Substitutions in a minibinder against an ArsR family regulator

A phenylalanine on a helix near the C-terminus marked the binding site on the target, an ArsR family transcriptional regulator from Micrococcales. The structures and effects described here came from prediction rather than measurement, and real binding may differ.

Target sequence: MTWSTMESGEVGQNGTMPRYVRPPHDELVEAAIDAFGNRARVAILRHVRENGPCTRADIATALGIAPPTASNHLAALESAGLIVSAPPRSEARSGQWVRYTDIPERITELFVALGGFLGQSEP

Starting minibinder, 66 residues: DSDDATVDALLDAAEVLVEVVKIIAALYGGDDDDDDIDPATREALLEKARPLWKKFKKKLKKKKKS

A model of the two together, with the target as the first chain:
């Protein structure tokens, strides 16, 4: 093992033969948990899907949540690839409105991953 | 064709979706134990998660059906 991370290093490192086989890393399931495990994030995603392009202010008002709270959720959803900002948040100037749209193919991909996990994780 | 009905459907689905996803999170990574949950707990979580997943999908179909 180098000091770089190895995929096999996370699986069964102590319990040499796991009683069940769990994927050591499943990006889709992890992303789905991060995004869909929070009621506010799911509500934001639905709002953006139905009403996008929309701003943080639009979203905060529609859901009755504080703008900083909305910002945290939007960052998580964008990190999961479920929404995209225009202009990209890293390029937005002070005072410039950033608008969000959903990425429906990614949403579907994550739904499928959750269903697959439930159907295949326990043979 | 009502926007209010669509929002209500999404909010209802969100609560069920979040509930089932929290169970999936426990199955996927465990809570306290680092790599394992006991078989009885795992089975109880699955018995809870699968009906909720079906309920969630049924709610989406019912609310989005035109």
């Amino acid at each position: 093992m180098t000091w770089s991370t190895m995929e096999s290093g996370e699986v069964g490192q102590n319990g040499t033969m796991p009683r069940y086989v769990r994927p050591p890393h499943d990006e889709l399931v992890e992303a789905a948990i991060d995004a869909f495990g929070n009621r506010a994030r799911v509500a934001i995603l639905r709002h953006v899907r139905e009403n996008g392009p929309c701003t943080r202010a639009d979203i905060a008002t529609a859901l009755g949540i504080a703008p900083p709270t909305a910002s945290n959720h939007l960052a998580a959803l964008e990190s999961a690839g479920l929404i995209v900002s225009a202009p990209p948040r890293s390029e937005a100037r002070s005072g410039q409105w950033v608008r969000y749209t959903d990425i429906p193919e990614r949403i579907t991909e994550l739904f499928v991953a959750l269903g697959g996990f439930l159907g295949q994780s326990e043979p | 064709d009502s926007d209010d009905a669509t929002v209500d459907a999404l909010l209802d689905a969100a609560e069920v979706l979040v509930e089932v996803v929290k169970i999936i999170a426990a199955l996927y990574g465990g809570d306290d134990d680092d790599d394992d949950i006991d078989p009885a707990t795992r089975e109880a979580l699955l018995e809870k998660a699968r009906p909720l997943w079906k309920k969630f999908k049924k709610k989406l179909k019912k609310k989005k059906k035109s």

That phenylalanine, the target's Phe111, lay against binder Leu17 and Phe56. The binder's second helix also covered the target's Ile33, Phe36 and Phe117, and Trp53 on its third helix met the target's Leu114, Gly115 and Leu118. Each mutant of the binder was compared with the reference, the best design up to that point.

In the D3I, D34K, R50Q mutant, the predicted interaction with the target was strengthened. Ile3, in the first helix, rested on the target's Pro104 and Glu105, where aspartate had made no lasting contact. Loop position 34 remained unengaged, and Gln50 gave up the arginine's hydrogen bond to the backbone of target Leu118. The new nonpolar contact may have helped, though no substitution was tested alone. All three were carried forward.

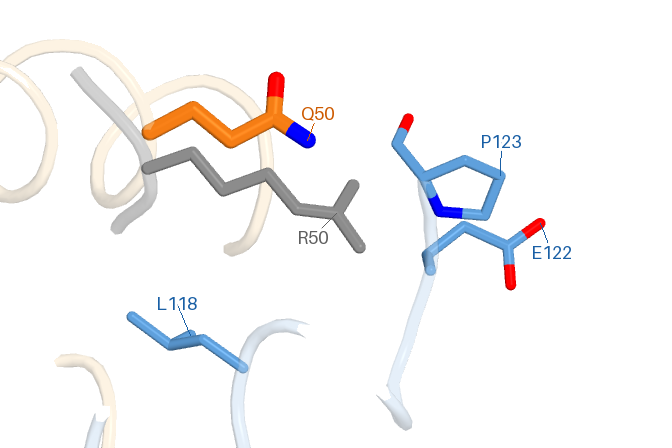
R50Q near target Leu118, Glu122 and Pro123, with the old side chain gray, the new one orange and target residues blue. Only one of the repeated predictions is pictured each time, with dashes for its possible hydrogen bonds; the text counts only contacts that most of the models share.

The modelled grip of the F56L mutant tightened greatly. Both side chains touched the target's Phe111, so the contacts did not explain the gain, although leucine may have fitted more easily beside the ring. This mutant became the reference.

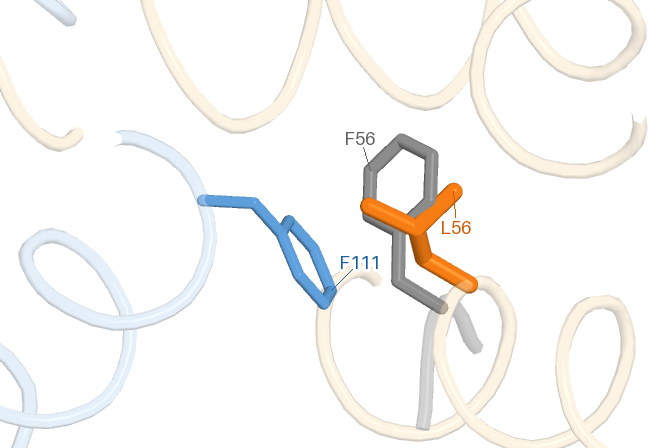
F56L beside target Phe111.

The D4K, Y28K, W53F form was predicted to perform far worse than the reference. Lys4 lost the aspartate's salt bridge and backbone hydrogen bond to target Arg49. Lys28 formed salt bridges with target Asp26 and Glu30, but removed an aromatic ring from the target's Val29, Ile33 and Phe117. Phe53 kept most of the tryptophan's contacts. The new charge pairs evidently did not rescue the combination.

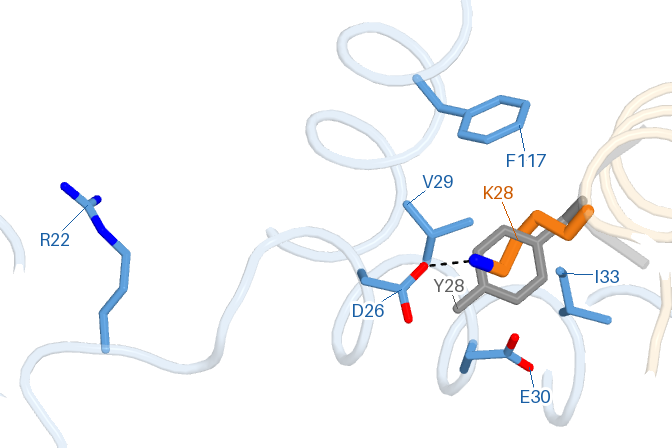
Y28K among target Asp26, Val29, Glu30, Ile33 and Phe117.

With D12E, Y28K and W53F, the binder was expected to hold the target much less firmly. Glu12, in the first helix, lost the aspartate's salt bridge to target Arg46, while Lys28 again paired with target Glu30. Two heavy losses now shared Y28K and W53F, casting suspicion on one or both.

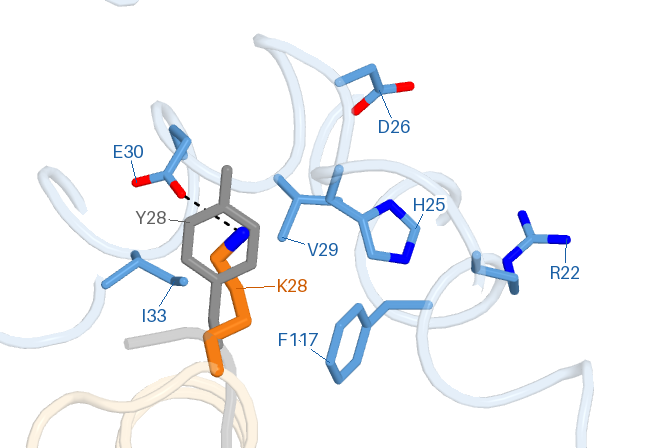
Y28K with target Val29, Glu30, Ile33 and Phe117.

K22R, Q50E and L56G together gave what was likely a far poorer binder. It could not be placed reliably on the target, so its contacts were unknown. Glycine removed the side chain that had met target Phe111 and tends to destabilize helices, making L56G a plausible but unproven cause.

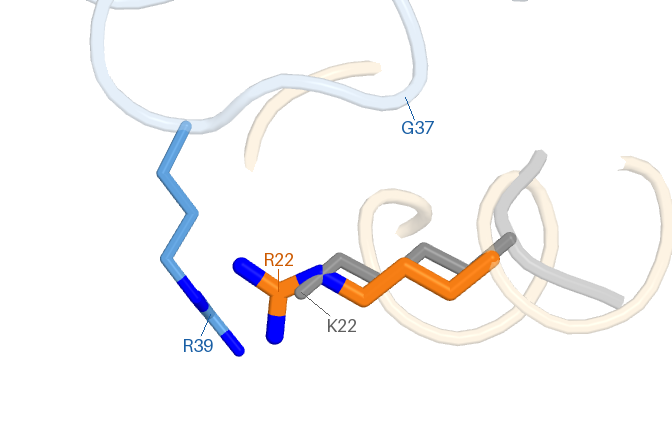
K22R near target Gly37 and Arg39, with the mutant laid onto the earlier design's pose.

The combination D4K, D31Q, W53F kept predicted binding steady and was not retained. Lys4 again lost the salt bridge to target Arg49, Gln31 only grazed the target, and Phe53 covered the same residues as tryptophan. Since D4K and W53F were tolerated here, Y28K became the likeliest cause of the two losses that included it.

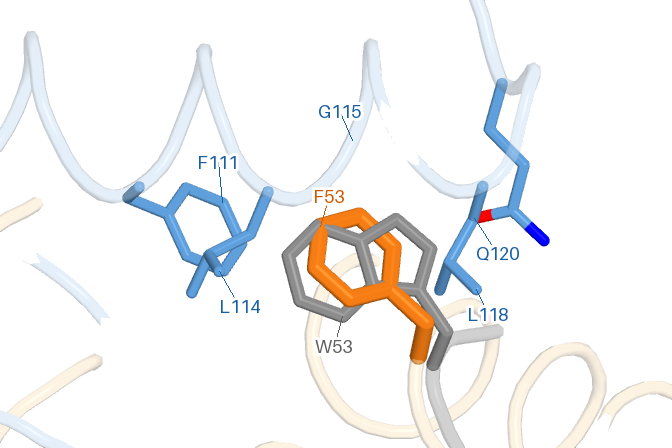
W53F among target Phe111, Leu114, Gly115, Leu118 and Gln120, with the old binder laid onto the new pose.

In the K22Q mutant, the computed interaction was preserved. Glutamine in the second helix removed a positive charge near target Arg39 and hydrogen-bonded to the backbone of target Gly37. Neither change brought a net benefit, perhaps because water competes at such polar sites, and Lys22 stayed.

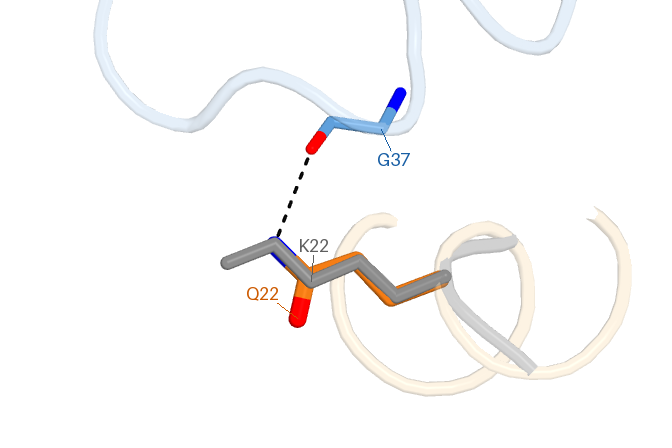
K22Q beside target Gly37, with the old binder laid onto the new pose.

The predicted grip of the D12E, D31Q, L60I mutant tightened. Glu12 lay against target Arg46 without the former salt bridge, but also without the aspartate's close approach to the like-charged target Glu50. Gln31, at the end of the second helix, gained contact with target Phe117. Ile60 took over the leucine's place on target Phe111, while binder Leu56 drew away from that ring. Credit could not be divided, and all three entered the reference.

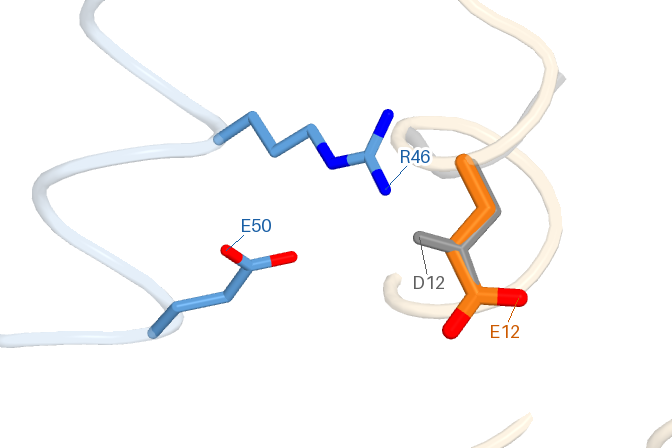
D12E near target Arg46 and Glu50.

In the model, the A25G, D33G, W53F form performed on a par with the reference. Gly25 all but lost the alanine's contact with target Ile33, loop position 33 of the binder remained unengaged, and Phe53 kept the tryptophan's partners. The alanine's methyl group therefore seemed dispensable, but the reference stood.

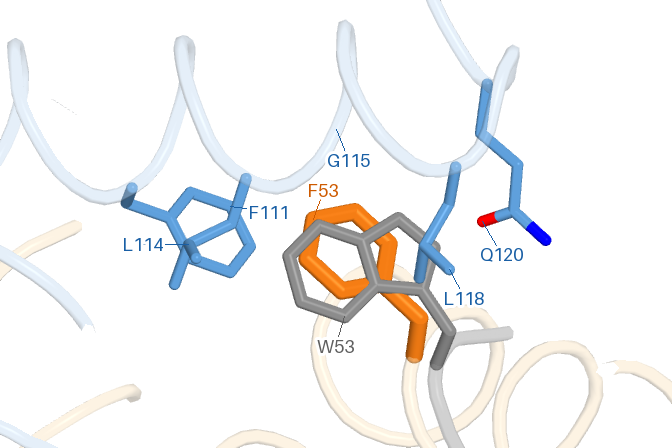
W53F against target Phe111, Leu114, Gly115, Leu118 and Gln120.

With V18E, I24L and Y28F, all in the second helix, the modelled binder held the target less firmly. Glu18 gained a salt bridge to target Arg39 but lost the valine's contact with target Val42. Leu24 no longer reached target Ile33, and Phe28 lacked the hydroxyl that had bonded to target Glu30. Any of these losses could have outweighed the new charge pair.

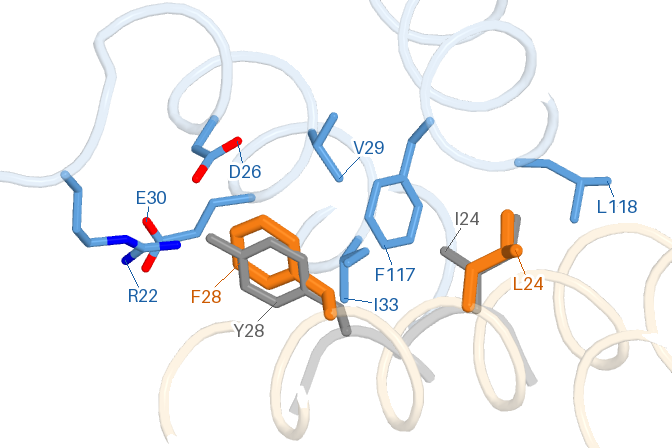
Y28F and I24L near target Val29, Glu30, Ile33, Phe117 and Leu118.

L17T, V21I and W53Y made a binder that was likely much poorer than the reference. The smaller, more polar Thr17 kept target Phe36 but lost Val42. Ile21 additionally reached target Ala32 and Leu114, and Tyr53 hydrogen-bonded to the backbone of target Phe111 and Gly115. The added contacts did not compensate, possibly because the middle of the interface became crowded or too polar.

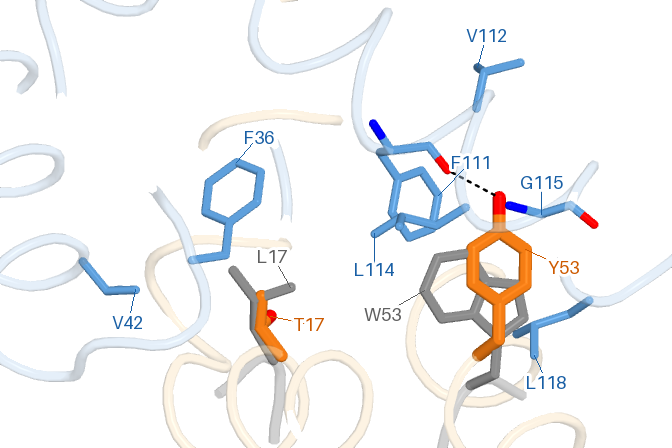
W53Y and L17T with target Phe36, Val42, Phe111, Gly115 and Leu118.

Together, D8N, L10D and L11M sharply lowered predicted binding. Asn8 lost the salt bridge to target Arg49, and Asp10 left target Phe111 for Arg46, close to the target's negatively charged Glu50. Met11 merely brushed target Arg46, whereas leucine had nestled against Leu45, Arg46 and Arg49. Binder Ile3 and Asp4 also lost contacts, suggesting that the first helix had slipped from its seat.

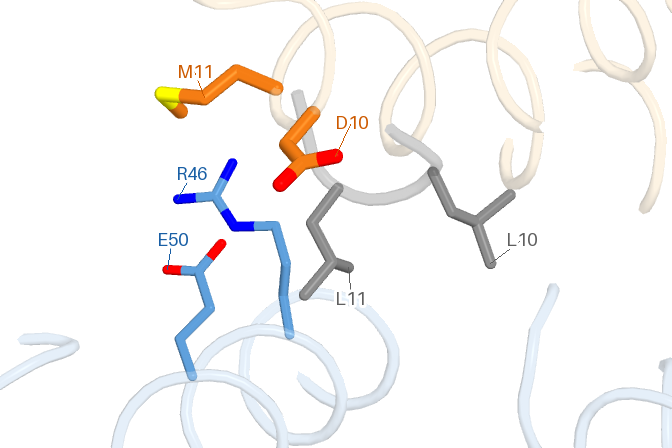
L11M and L10D near target Arg46 and Glu50, with the old binder laid onto the new pose.

In the L10G mutant, the predicted interaction was weakened. Glycine scarcely reached target Phe111, and binder Lys57 and Ile60 also lost that ring, although Leu17 gained it. Leu10 thus appeared to matter in its own right, by covering the ring, steadying the first helix, or both.

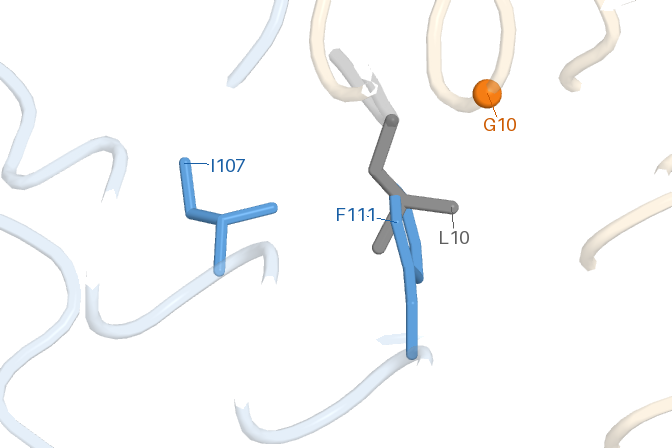
L10G beside target Ile107 and Phe111.

The computed grip of the V7E, A25L, L27V mutant loosened greatly. Val7 had sat among the target's Arg49, Pro104 and Ile107, whereas glutamate found no stable partner. Leu25 and Val27 still touched target Ile33 and Phe117, respectively. A charge in the valine's largely nonpolar niche was the most evident problem, though extra bulk at position 25 may have contributed.

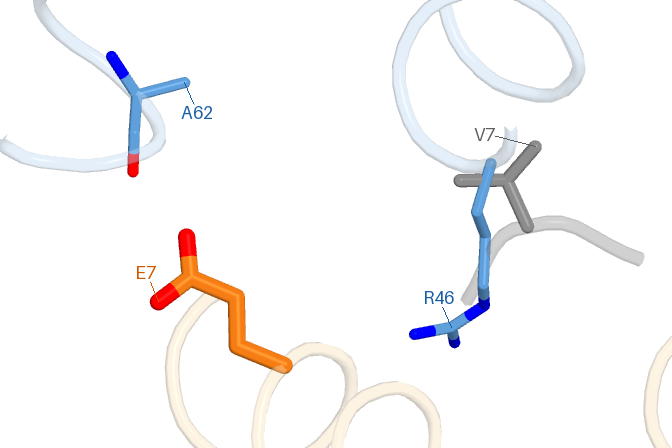
V7E with target Arg46 and Ala62, the old binder laid onto the new pose.

The E15D, L56K, K57R form was predicted to fare far worse than the reference. Asp15 kept the salt bridge to target Arg39, but neither Lys56 nor Arg57 held contact with target Phe111. The binder shifted, and its Asp4 lost its bonds to target Arg49. Leu56 had only skimmed the ring in the reference, so it may have mattered more for the binder's own packing.

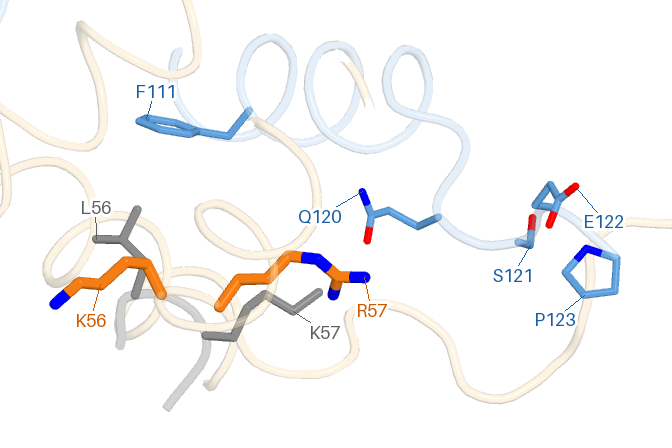
K57R and L56K with target Phe111 and residues Gln120 to Pro123.

With W53F alone, the binder was expected to hold the target just as firmly. Phenylalanine met the same target residues, Phe111, Leu114, Gly115 and Leu118, so the smaller ring apparently sufficed. This further implicated Y28K in the earlier losses. Trp53 stayed.

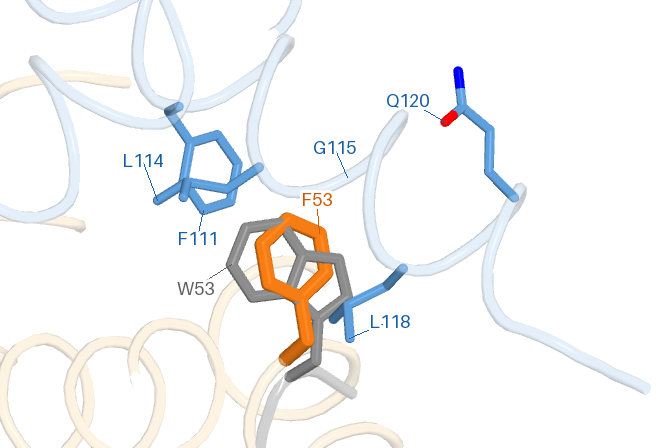
W53F beside target Phe111, Leu114, Gly115 and Leu118.

E15D alone gave a binder likely on par with the reference, and was not adopted. The shorter acid still paired with target Arg39, which pointed to L56K, K57R or both as the source of the loss when all three were combined.

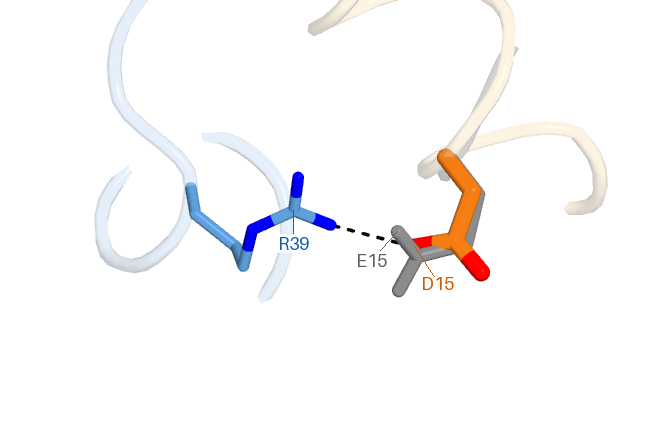
E15D beside target Arg39.

The best design overall carried D3I, D12E, D31Q, D34K, R50Q, F56L and L60I. It was predicted to bind far better than the start, and its interface was modelled with confidence.

Final sequence: DSIDATVDALLEAAEVLVEVVKIIAALYGGQDDKDDIDPATREALLEKAQPLWKKLKKKIKKKKKS

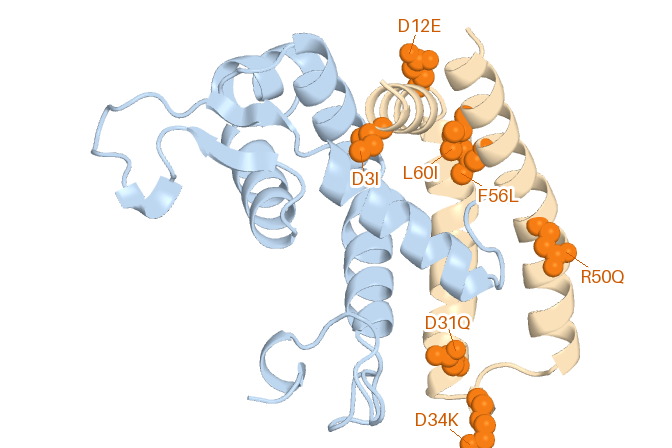
The final complex, with the target pale blue, the binder pale orange and side chains that differ from the start as orange spheres.

The predictions favored nonpolar cover for the target's Phe111 and its neighbors: leucine at binder positions 10 and 56, an aliphatic residue at 60, and tryptophan or phenylalanine at 53. The best designs also kept Leu17, Val18, Val21 and Ile24 along the target's Ile33, Phe36 and Val42, with Tyr28 offering a ring to target Phe117 and a hydroxyl to target Glu30. On the first helix, Ile3, Val7 and Leu11 covered the region around target Pro104 and Leu45. Acids at binder positions 8 and 15 suited target Arg49 and Arg39, while positions 4 and 22 tolerated a change of charge.

The predictions disfavored glycine at binder position 10 and, on the evidence of combined substitutions only, charges at 7, 10, 18, 28 and 56, glycine at 56, and threonine at 17. New salt bridges and hydrogen bonds did not make up for lost nonpolar packing.